# Tuning a nanobody against a STAS/SEC14 domain-containing protein

The target was a STAS/SEC14 domain-containing protein from a candidate division Zixibacteria bacterium.

Target sequence: MSGWHLEYSIDVDPEIRVVYEKIFGVWRISTAESFVKDYEVEVASLIKKPWARLCDLTNWKTAYPEVVDIIGQHLVWCKEHNMVWSVNVINNPVTYGQLQRMFDKGGTRKISKTFRTRSEADQFLREKGFAKKSSTTPWG

Starting nanobody (numbered sequentially, like the target): EVQLVESGGGLVQAGGSLGLSCSASGLIIRLFAMGWYRQAPGKQREFVARIWLPDSTDYADTVKGRFTISRDNAKNTVYLQMNSLKPEDTAVYYCSSLLSADDSYWGQGTLVTVSS

The two are predicted to dock like this:
């Protein structure tokens, strides 16, 4: 089997209610369709109460124009299903414009925050209450 | 040019069923959230049903359990199956495609009349 690259990852933390996303490379329609399908399955347990996304876009190169529309519609879905913060890590001014158009189409601009580093994004979410407790995982 | 053309409206007795279709051209419905809205005379247009990407659905409370939205991507067509119709369902039904949070494309509408 020849090698291949993941174009995204989706990791849900149900305790702090943050969805961590990593986005890679050049996105085509098929990439966006797969992402949206996987996303709705992965977050199904979160959508009845407030949750946030943290999206790492530092390895994202670009997206085809139709992808902007698809992700815009996905953001409308997220907002209608209790996403209260959309936090993005991006350090490429060229792709920043596509991201802004996605926020506009999604109607999420007021809840969208952009940071150059993961550390800043994590800090923002902690300040908004999306953080682990000060102790390790309690159990029992 | 984007066109959404609704069909299947007509007169039906209360308790009956009716199927609406929305044929799209100039737009690939697989790539858009599609929906149905309705407007009775003298009232505001109201949400009826939506099918998201990839295929999850939402319904207005007044139609849940009676109406079903679906689509056939190969035919580029969205459907609304309406069962157990009530006189209160009388309205012009519009097909829509979601372009952005603040913008949608609309069809011309098809009239559904439910008689008692």
């Amino acid at each position: 089997m020849s090698g291949w690259h993941l174009e995204y990852s989706i990791d849900v933390d149900p305790e702090i209610r943050v969805v961590y996303e990593k986005i890679f490379g050049v996105w085509r329609i098929s990439t966006a369709e797969s992402f949206v399908k996987d996303y709705e399955v992965e977050v199904a347990s979160l959508i009845k109460k407030p949750w946030a996304r943290l999206c790492d876009l530092t390895n994202w190169k670009t997206a085809y124009p139709e992808v902007v529309d698809i992700i815009g519609q996905h953001l409308v879905w997220c907002k209608e299903h209790n996403m209260v913060w959309s936090v993005n890590v991006i350090n490429n001014p060229v792709t920043y414009g596509q991201l802004q158009r996605m926020f506009d189409k999604g109607g999420t601009r007021k809840i969208s925050k952009t940071f150059r580093t993961r550390s800043e994004a994590d800090q923002f979410l902690r300040e908004k209450g999306f953080a682990k407790k000060s102790s390790t995982t309690p159990w029992g | 040019e984007v066109q959404l053309v609704e069909s299947g409206g007509g007169l039906v007795q209360a308790g009956g069923s009716l199927g609406l279709s929305c044929s799209a051209s100039g737009l690939i419905i697989r790539l858009f959230a599609m929906g149905w809205y309705r407007q009775a005379p003298g009232k505001q247009r109201e949400f009826v049903a939506r099918i998201w990407l990839p295929d999850s659905t939402d319904y207005a409370d007044t139609v849940k359990g009676r109406f079903t939205i679906s689509r056939d991507n190969a035919k580029n067509t969205v459907y609304l199956q309406m069962n157990s119709l009530k006189p209160e369902d009388t309205a012009v039904y519009y097909c829509s495609s979601l372009l952005s949070a603040d913008d949608s494309y609309w069809g011309q509408g098809t009239l559904v009349t439910v008689s008692s």

Every structure and outcome here was computed, and none was checked at the bench.

## 1. R50H

R50, in the nanobody's CDR2, formed a salt bridge with the target's E80. The R50H variant was predicted to be far less able to bind the target.

It had no reliable pose from which to read contacts. Histidine is shorter than arginine and mostly neutral, so it probably could not pair with that glutamate. The starting design remained the parent sequence.

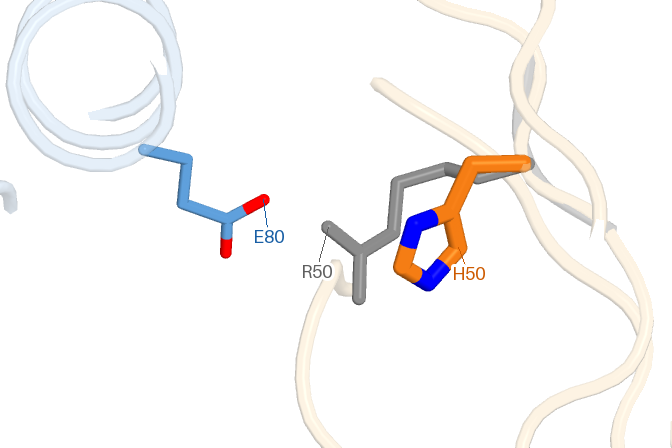
R50H laid onto the earlier pose, with the old side chain gray, the new one orange and the target's E80 blue. Dashes in these pictures mark polar contacts in a single prediction; a bond that most other predictions lack is treated as absent in the text.

## 2. L31T, L53Y and S56Y

In CDR1, L31 lay against the target's I29 and made a backbone hydrogen bond to its Q73. In CDR2, L53 touched the target's I70, and S56 hydrogen bonded to its E40. With all three changes applied, predicted binding was greatly reduced.

No convincing complex emerged, and the changes were dropped. Threonine offered less nonpolar surface and the tyrosines may have crowded CDR2, but their effects could not be separated.

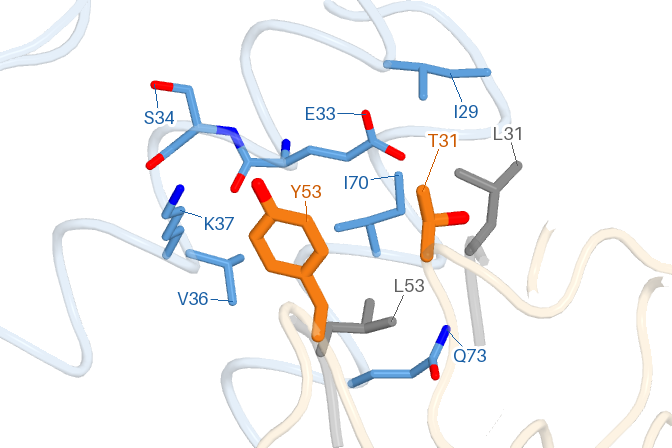
L31T and L53Y overlaid on the earlier pose, near target residues including I29, I70 and Q73.

## 3. L98D

L98, in CDR3, rested on V76 in a target helix. Going by the prediction, my guess is that L98D weakened binding severely.

The variant did not settle into a dependable pose, and leucine stayed. Burying a charge against valine would cost aspartate its water without supplying a polar partner, which was the likely problem.

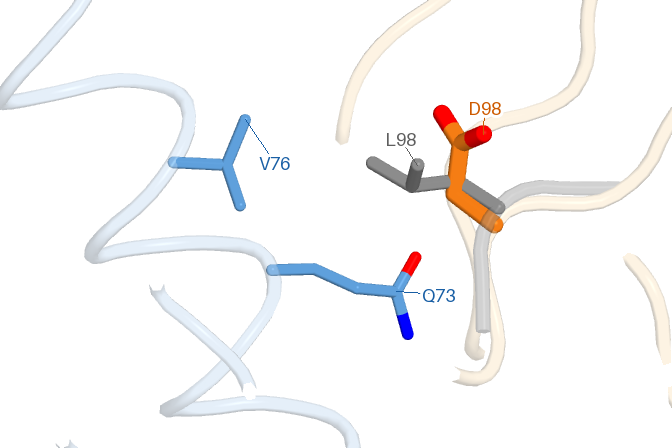
L98D placed on the earlier pose, beside the target's Q73 and V76.

## 4. L98M

The same leucine, still against the target's V76, became methionine. This variant was expected to leave the nanobody better able to bind.

M98 kept the V76 contact, and the nanobody's D58 gained a hydrogen bond to the target's H81. Methionine is nonpolar but unbranched and flexible, so it may have let the surfaces settle together more comfortably. This became the parent sequence.

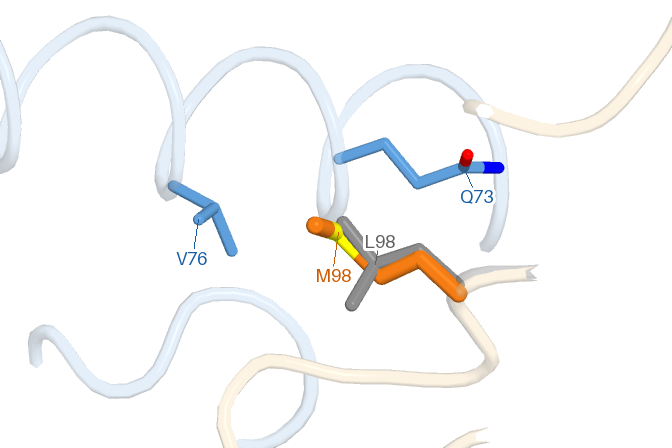
L98M with the target's Q73 and V76.

## 5. L31F, A33R and P54A

In CDR1, L31 touched the target's I29, and both L31 and A33 made backbone hydrogen bonds to its Q73. P54, in CDR2, leaned on the target's K37. With these changes applied, modelled binding was enhanced.

F31 gave up its backbone bond but reached both I29 and I70 on the target. R33 kept its own and added a salt bridge to E80, while A54 still touched K37. The nanobody's F32 now met the target's D69 as well as Q73, and M98 gained a backbone bond to Q73. The nanobody's D58 lost both its H81 bond and its unfavorable closeness to E80.

Broader nonpolar coverage and the new charge pair were plausible reasons, though no change was tested alone. All three were carried forward.

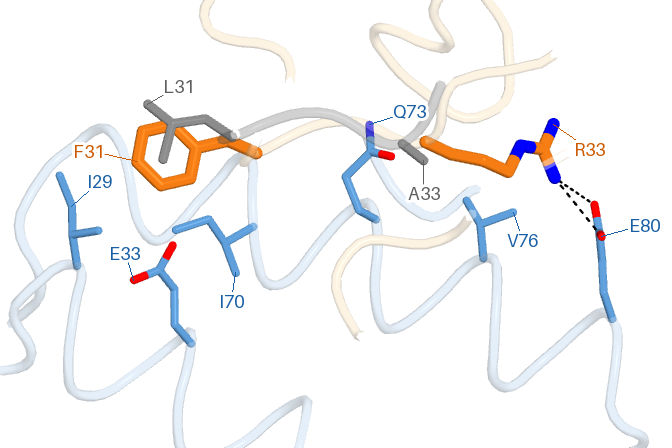
L31F and A33R among target residues including I29, I70, Q73 and E80.

## 6. R30S, F31Y and S56E

In CDR1, R30 formed a salt bridge with the target's E33, and F31 covered its I29 and I70. S56, in CDR2, hydrogen bonded to the target's E40. From the modelling, I would guess that this trio weakened binding a great deal.

S30 only grazed E33. Y31 kept both isoleucine contacts and also touched the target's E66. E56 hydrogen bonded to the target's W77 and H81, but put a negative charge beside E40. The lost salt bridge and added repulsion may have outweighed the new contacts, and the parent sequence stood.

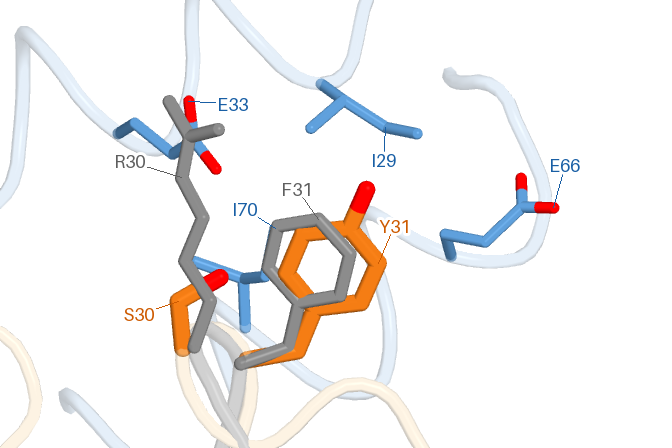
F31Y and R30S with the target's I29, E33, E66 and I70.

## 7. R30W, L99R and S100A

R30 was paired with the target's E33. In CDR3, L99 made a backbone hydrogen bond to the target's Q73, and S100 sat against its K105. The triple variant was predicted to be much less able to bind.

Its placement was too uncertain to interpret, and it was discarded. Tryptophan could not replace the charge pair, and R99 may have brought positive charge too near the target's K105, but either explanation was speculative.

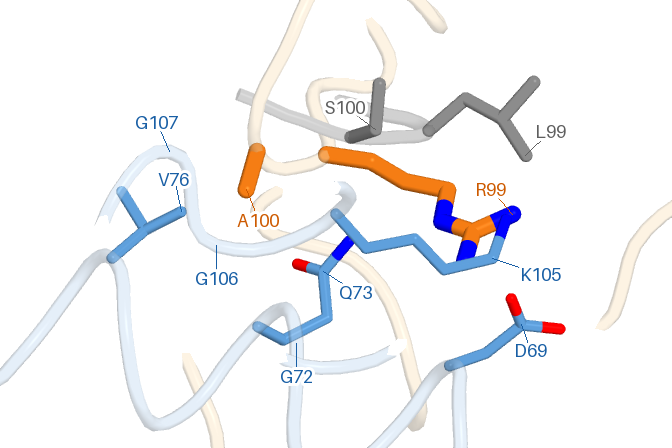
S100A and L99R laid onto the earlier pose, near target residues including Q73, K105 and G106.

## 8. F32G and S100R

F32, in CDR1, lay across the target's D69 and Q73, while S100 touched its K105. With both changes applied, computed binding fell sharply.

G32 hardly reached Q73, although R100 still contacted K105. The nanobody also lost the backbone bond from R33 to Q73 and the contact between M98 and V76. Removing the ring probably left a gap and loosened CDR1, and arginine beside lysine may have added repulsion. Neither change was kept.

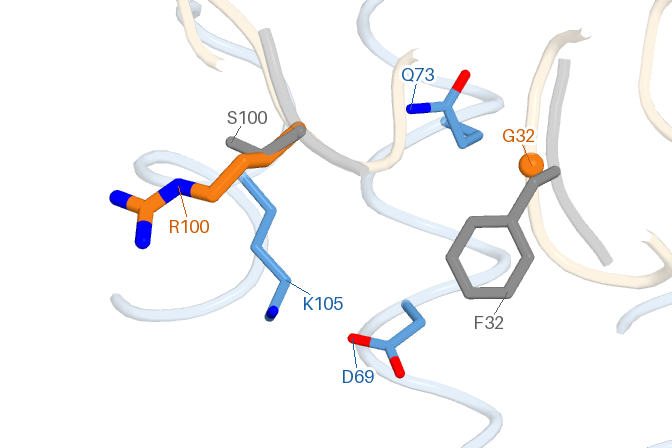
S100R and F32G with the target's D69, Q73 and K105.

## 9. F32K, M98Q and S100W

F32 covered the target's D69 and Q73, and S100 touched its K105. M98 rested on the target's V76 and bonded to Q73 through its backbone. My reading of the prediction is that these changes weakened binding drastically.

No trustworthy pose was found, so the parent sequence stayed. Two nonpolar side chains had turned polar and a small one had become very bulky, any of which could have spoiled the fit.

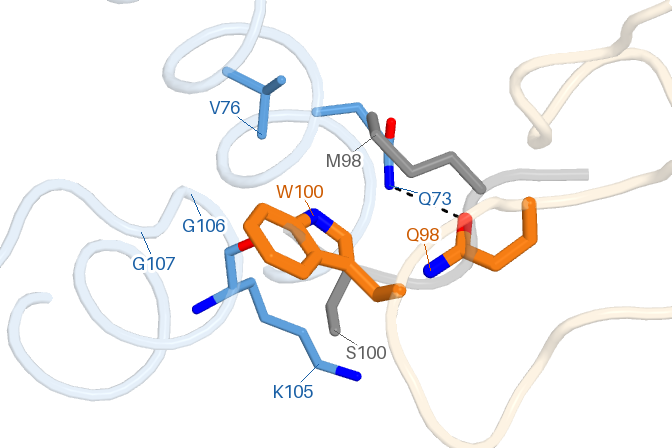
S100W and M98Q near target residues including Q73, V76 and K105.

## 10. R30K

Here the only change was at R30, the salt bridge partner of the target's E33. The R30K variant was expected to leave the nanobody less able to bind.

K30 still formed the salt bridge, but the nanobody's F32 lost contact with the target's D69. Positive charge alone was apparently not enough. Arginine's longer reach and broad, flat tip may have positioned CDR1 better, and it was retained.

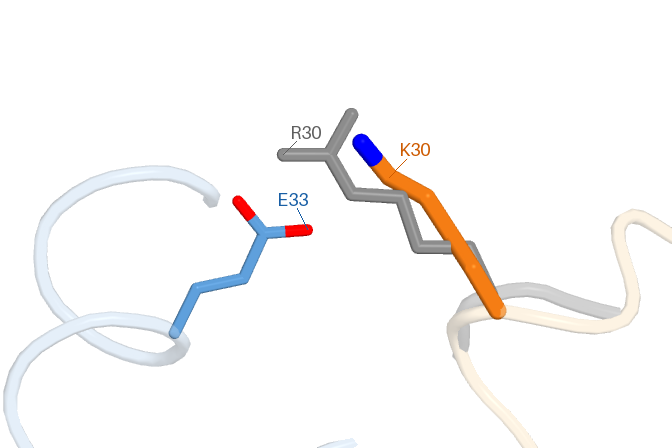
R30K beside the target's E33.

## 11. R30Q and A54I

R30 held its salt bridge to the target's E33, and A54 sat against the target's K37. With this pair applied, predicted binding was heavily reduced.

The variant lacked a credible pose and was set aside. Glutamine removed the charge, while isoleucine added branched bulk close to a target helix. Either or both could have been responsible.

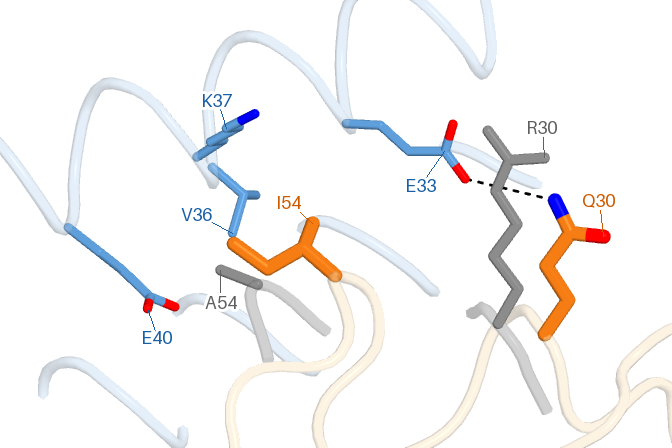
A54I and R30Q with the target's E33, V36, K37 and E40.

## 12. D55G and D58E

Both changes were in CDR2, where D55 had no lasting target contact and D58 only brushed the target's H81. On the computed evidence, my guess is that they strengthened binding.

The longer E58 hydrogen bonded to H81, despite lying near the like-charged E80 of the target. G55 made no steady contact, but may have helped by relaxing the loop or removing a negative charge near an acidic surface. The credit could not be divided, and both entered the parent sequence.

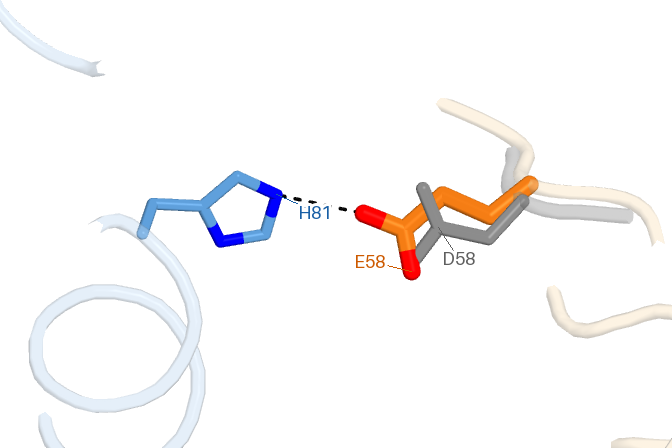
D58E next to the target's H81.

## 13. I28T, L53V and S104T

L53, in CDR2, touched the target's I70 and Q73. Neither I28 in CDR1 nor S104 in CDR3 made a steady contact. This variant was predicted to be better able to bind.

V53 kept only the Q73 contact, the neighboring A54 gained one with the target's E40, and both threonines stayed out of steady contact. A smaller residue at 53 may have let CDR2 sit closer, though the contacts did not clearly explain the gain. All three changes were kept.

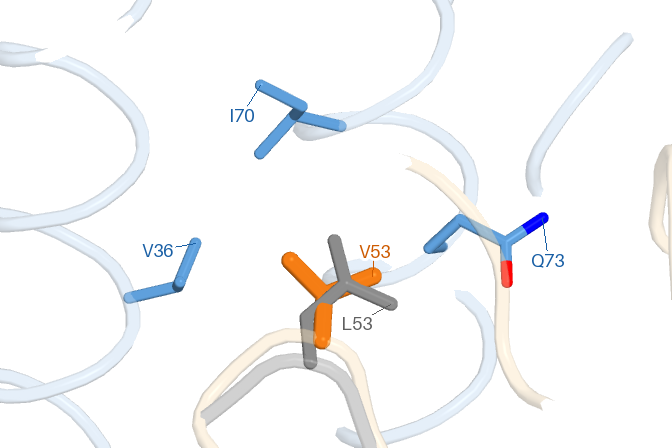
L53V with the target's V36, I70 and Q73.

## 14. F31L, R33K and M98Y

By now F31 touched the target's I29, E66 and I70. R33 paired with the target's E80, M98 rested on its V76, and both made backbone bonds to Q73. With the three changes applied, modelled binding was much reduced.

Every one of those contacts survived. The nanobody's W52 and V53 even gained contacts with the target's H81 and I70, respectively, while A101 lost one with G106. This did little to explain so large a drop, though the same partners can be touched with a poorer fit. The parent sequence was unchanged.

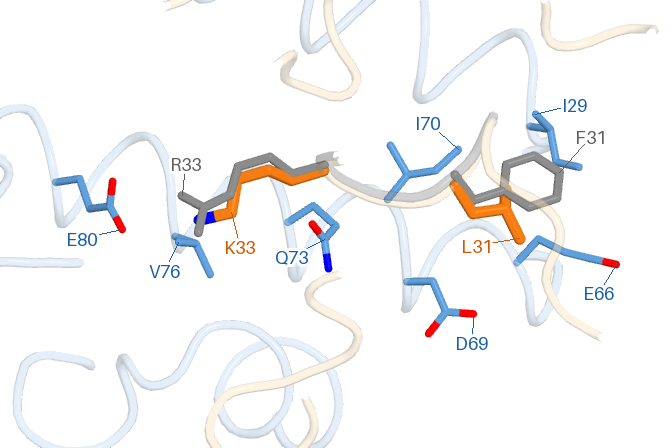
F31L and R33K among target residues including I29, E66, I70 and E80.

## 15. A54Y

A54, in CDR2, was nestled against V36, K37 and E40 of a target helix. Judging from the prediction, I suspect that A54Y weakened binding greatly.

Y54 touched the target's E33 and K37 but lost V36 and E40. The ring was probably too large for the space that alanine filled, so alanine stayed.

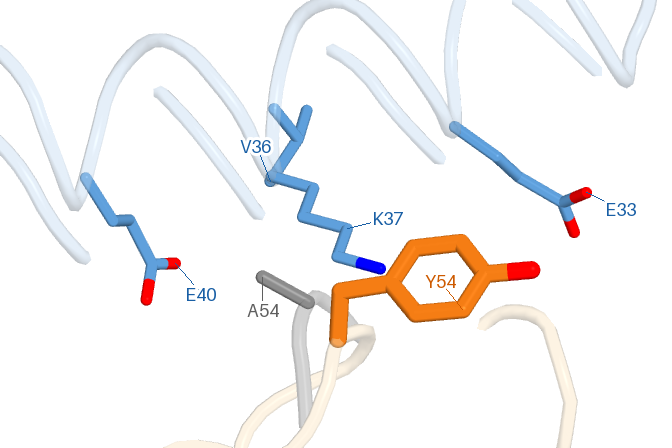
A54Y with the target's E33, V36, K37 and E40.

## The best design and what the target favored

Variant 13 was the best overall, with a confidently modelled interface and far better predicted binding than the start. It carried I28T, L31F, A33R, L53V, P54A, D55G, D58E, L98M and S104T.

Final sequence: EVQLVESGGGLVQAGGSLGLSCSASGLTIRFFRMGWYRQAPGKQREFVARIWVAGSTEYADTVKGRFTISRDNAKNTVYLQMNSLKPEDTAVYYCSSMLSADDTYWGQGTLVTVSS

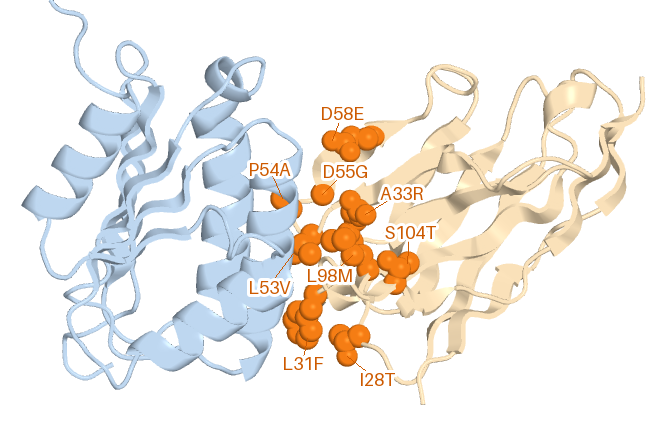
The final complex, with the target pale blue, the nanobody pale orange and side chains that differ from the start as orange spheres.

The predictions favored large nonpolar side chains over the target's helices: F31 on I29 and I70, F32 on D69 and Q73, W52 (never varied) on V76 and W77, and M98 on V76. The nanobody's backbone also bonded to the target's Q73 at positions 33 and 98, and to its K105 at 101.

They favored arginine facing the target's glutamates, with R30 at E33 and R33 at E80. Even lysine fell short at 30. R50 also appeared worth keeping, although it was not among the final contacts.

Elsewhere in the nanobody, they favored compact residues at 53, 54, 56 and 100, with S56 hydrogen bonding to the target's E40 and E58 reaching its H81. Several of these preferences came only from combined changes.

The clearest things to avoid, as predicted from single changes, were histidine at 50, aspartate at 98 and tyrosine at 54. Combined changes also argued, less directly, against removing the ring at 32 or placing an acid beside the target's E40.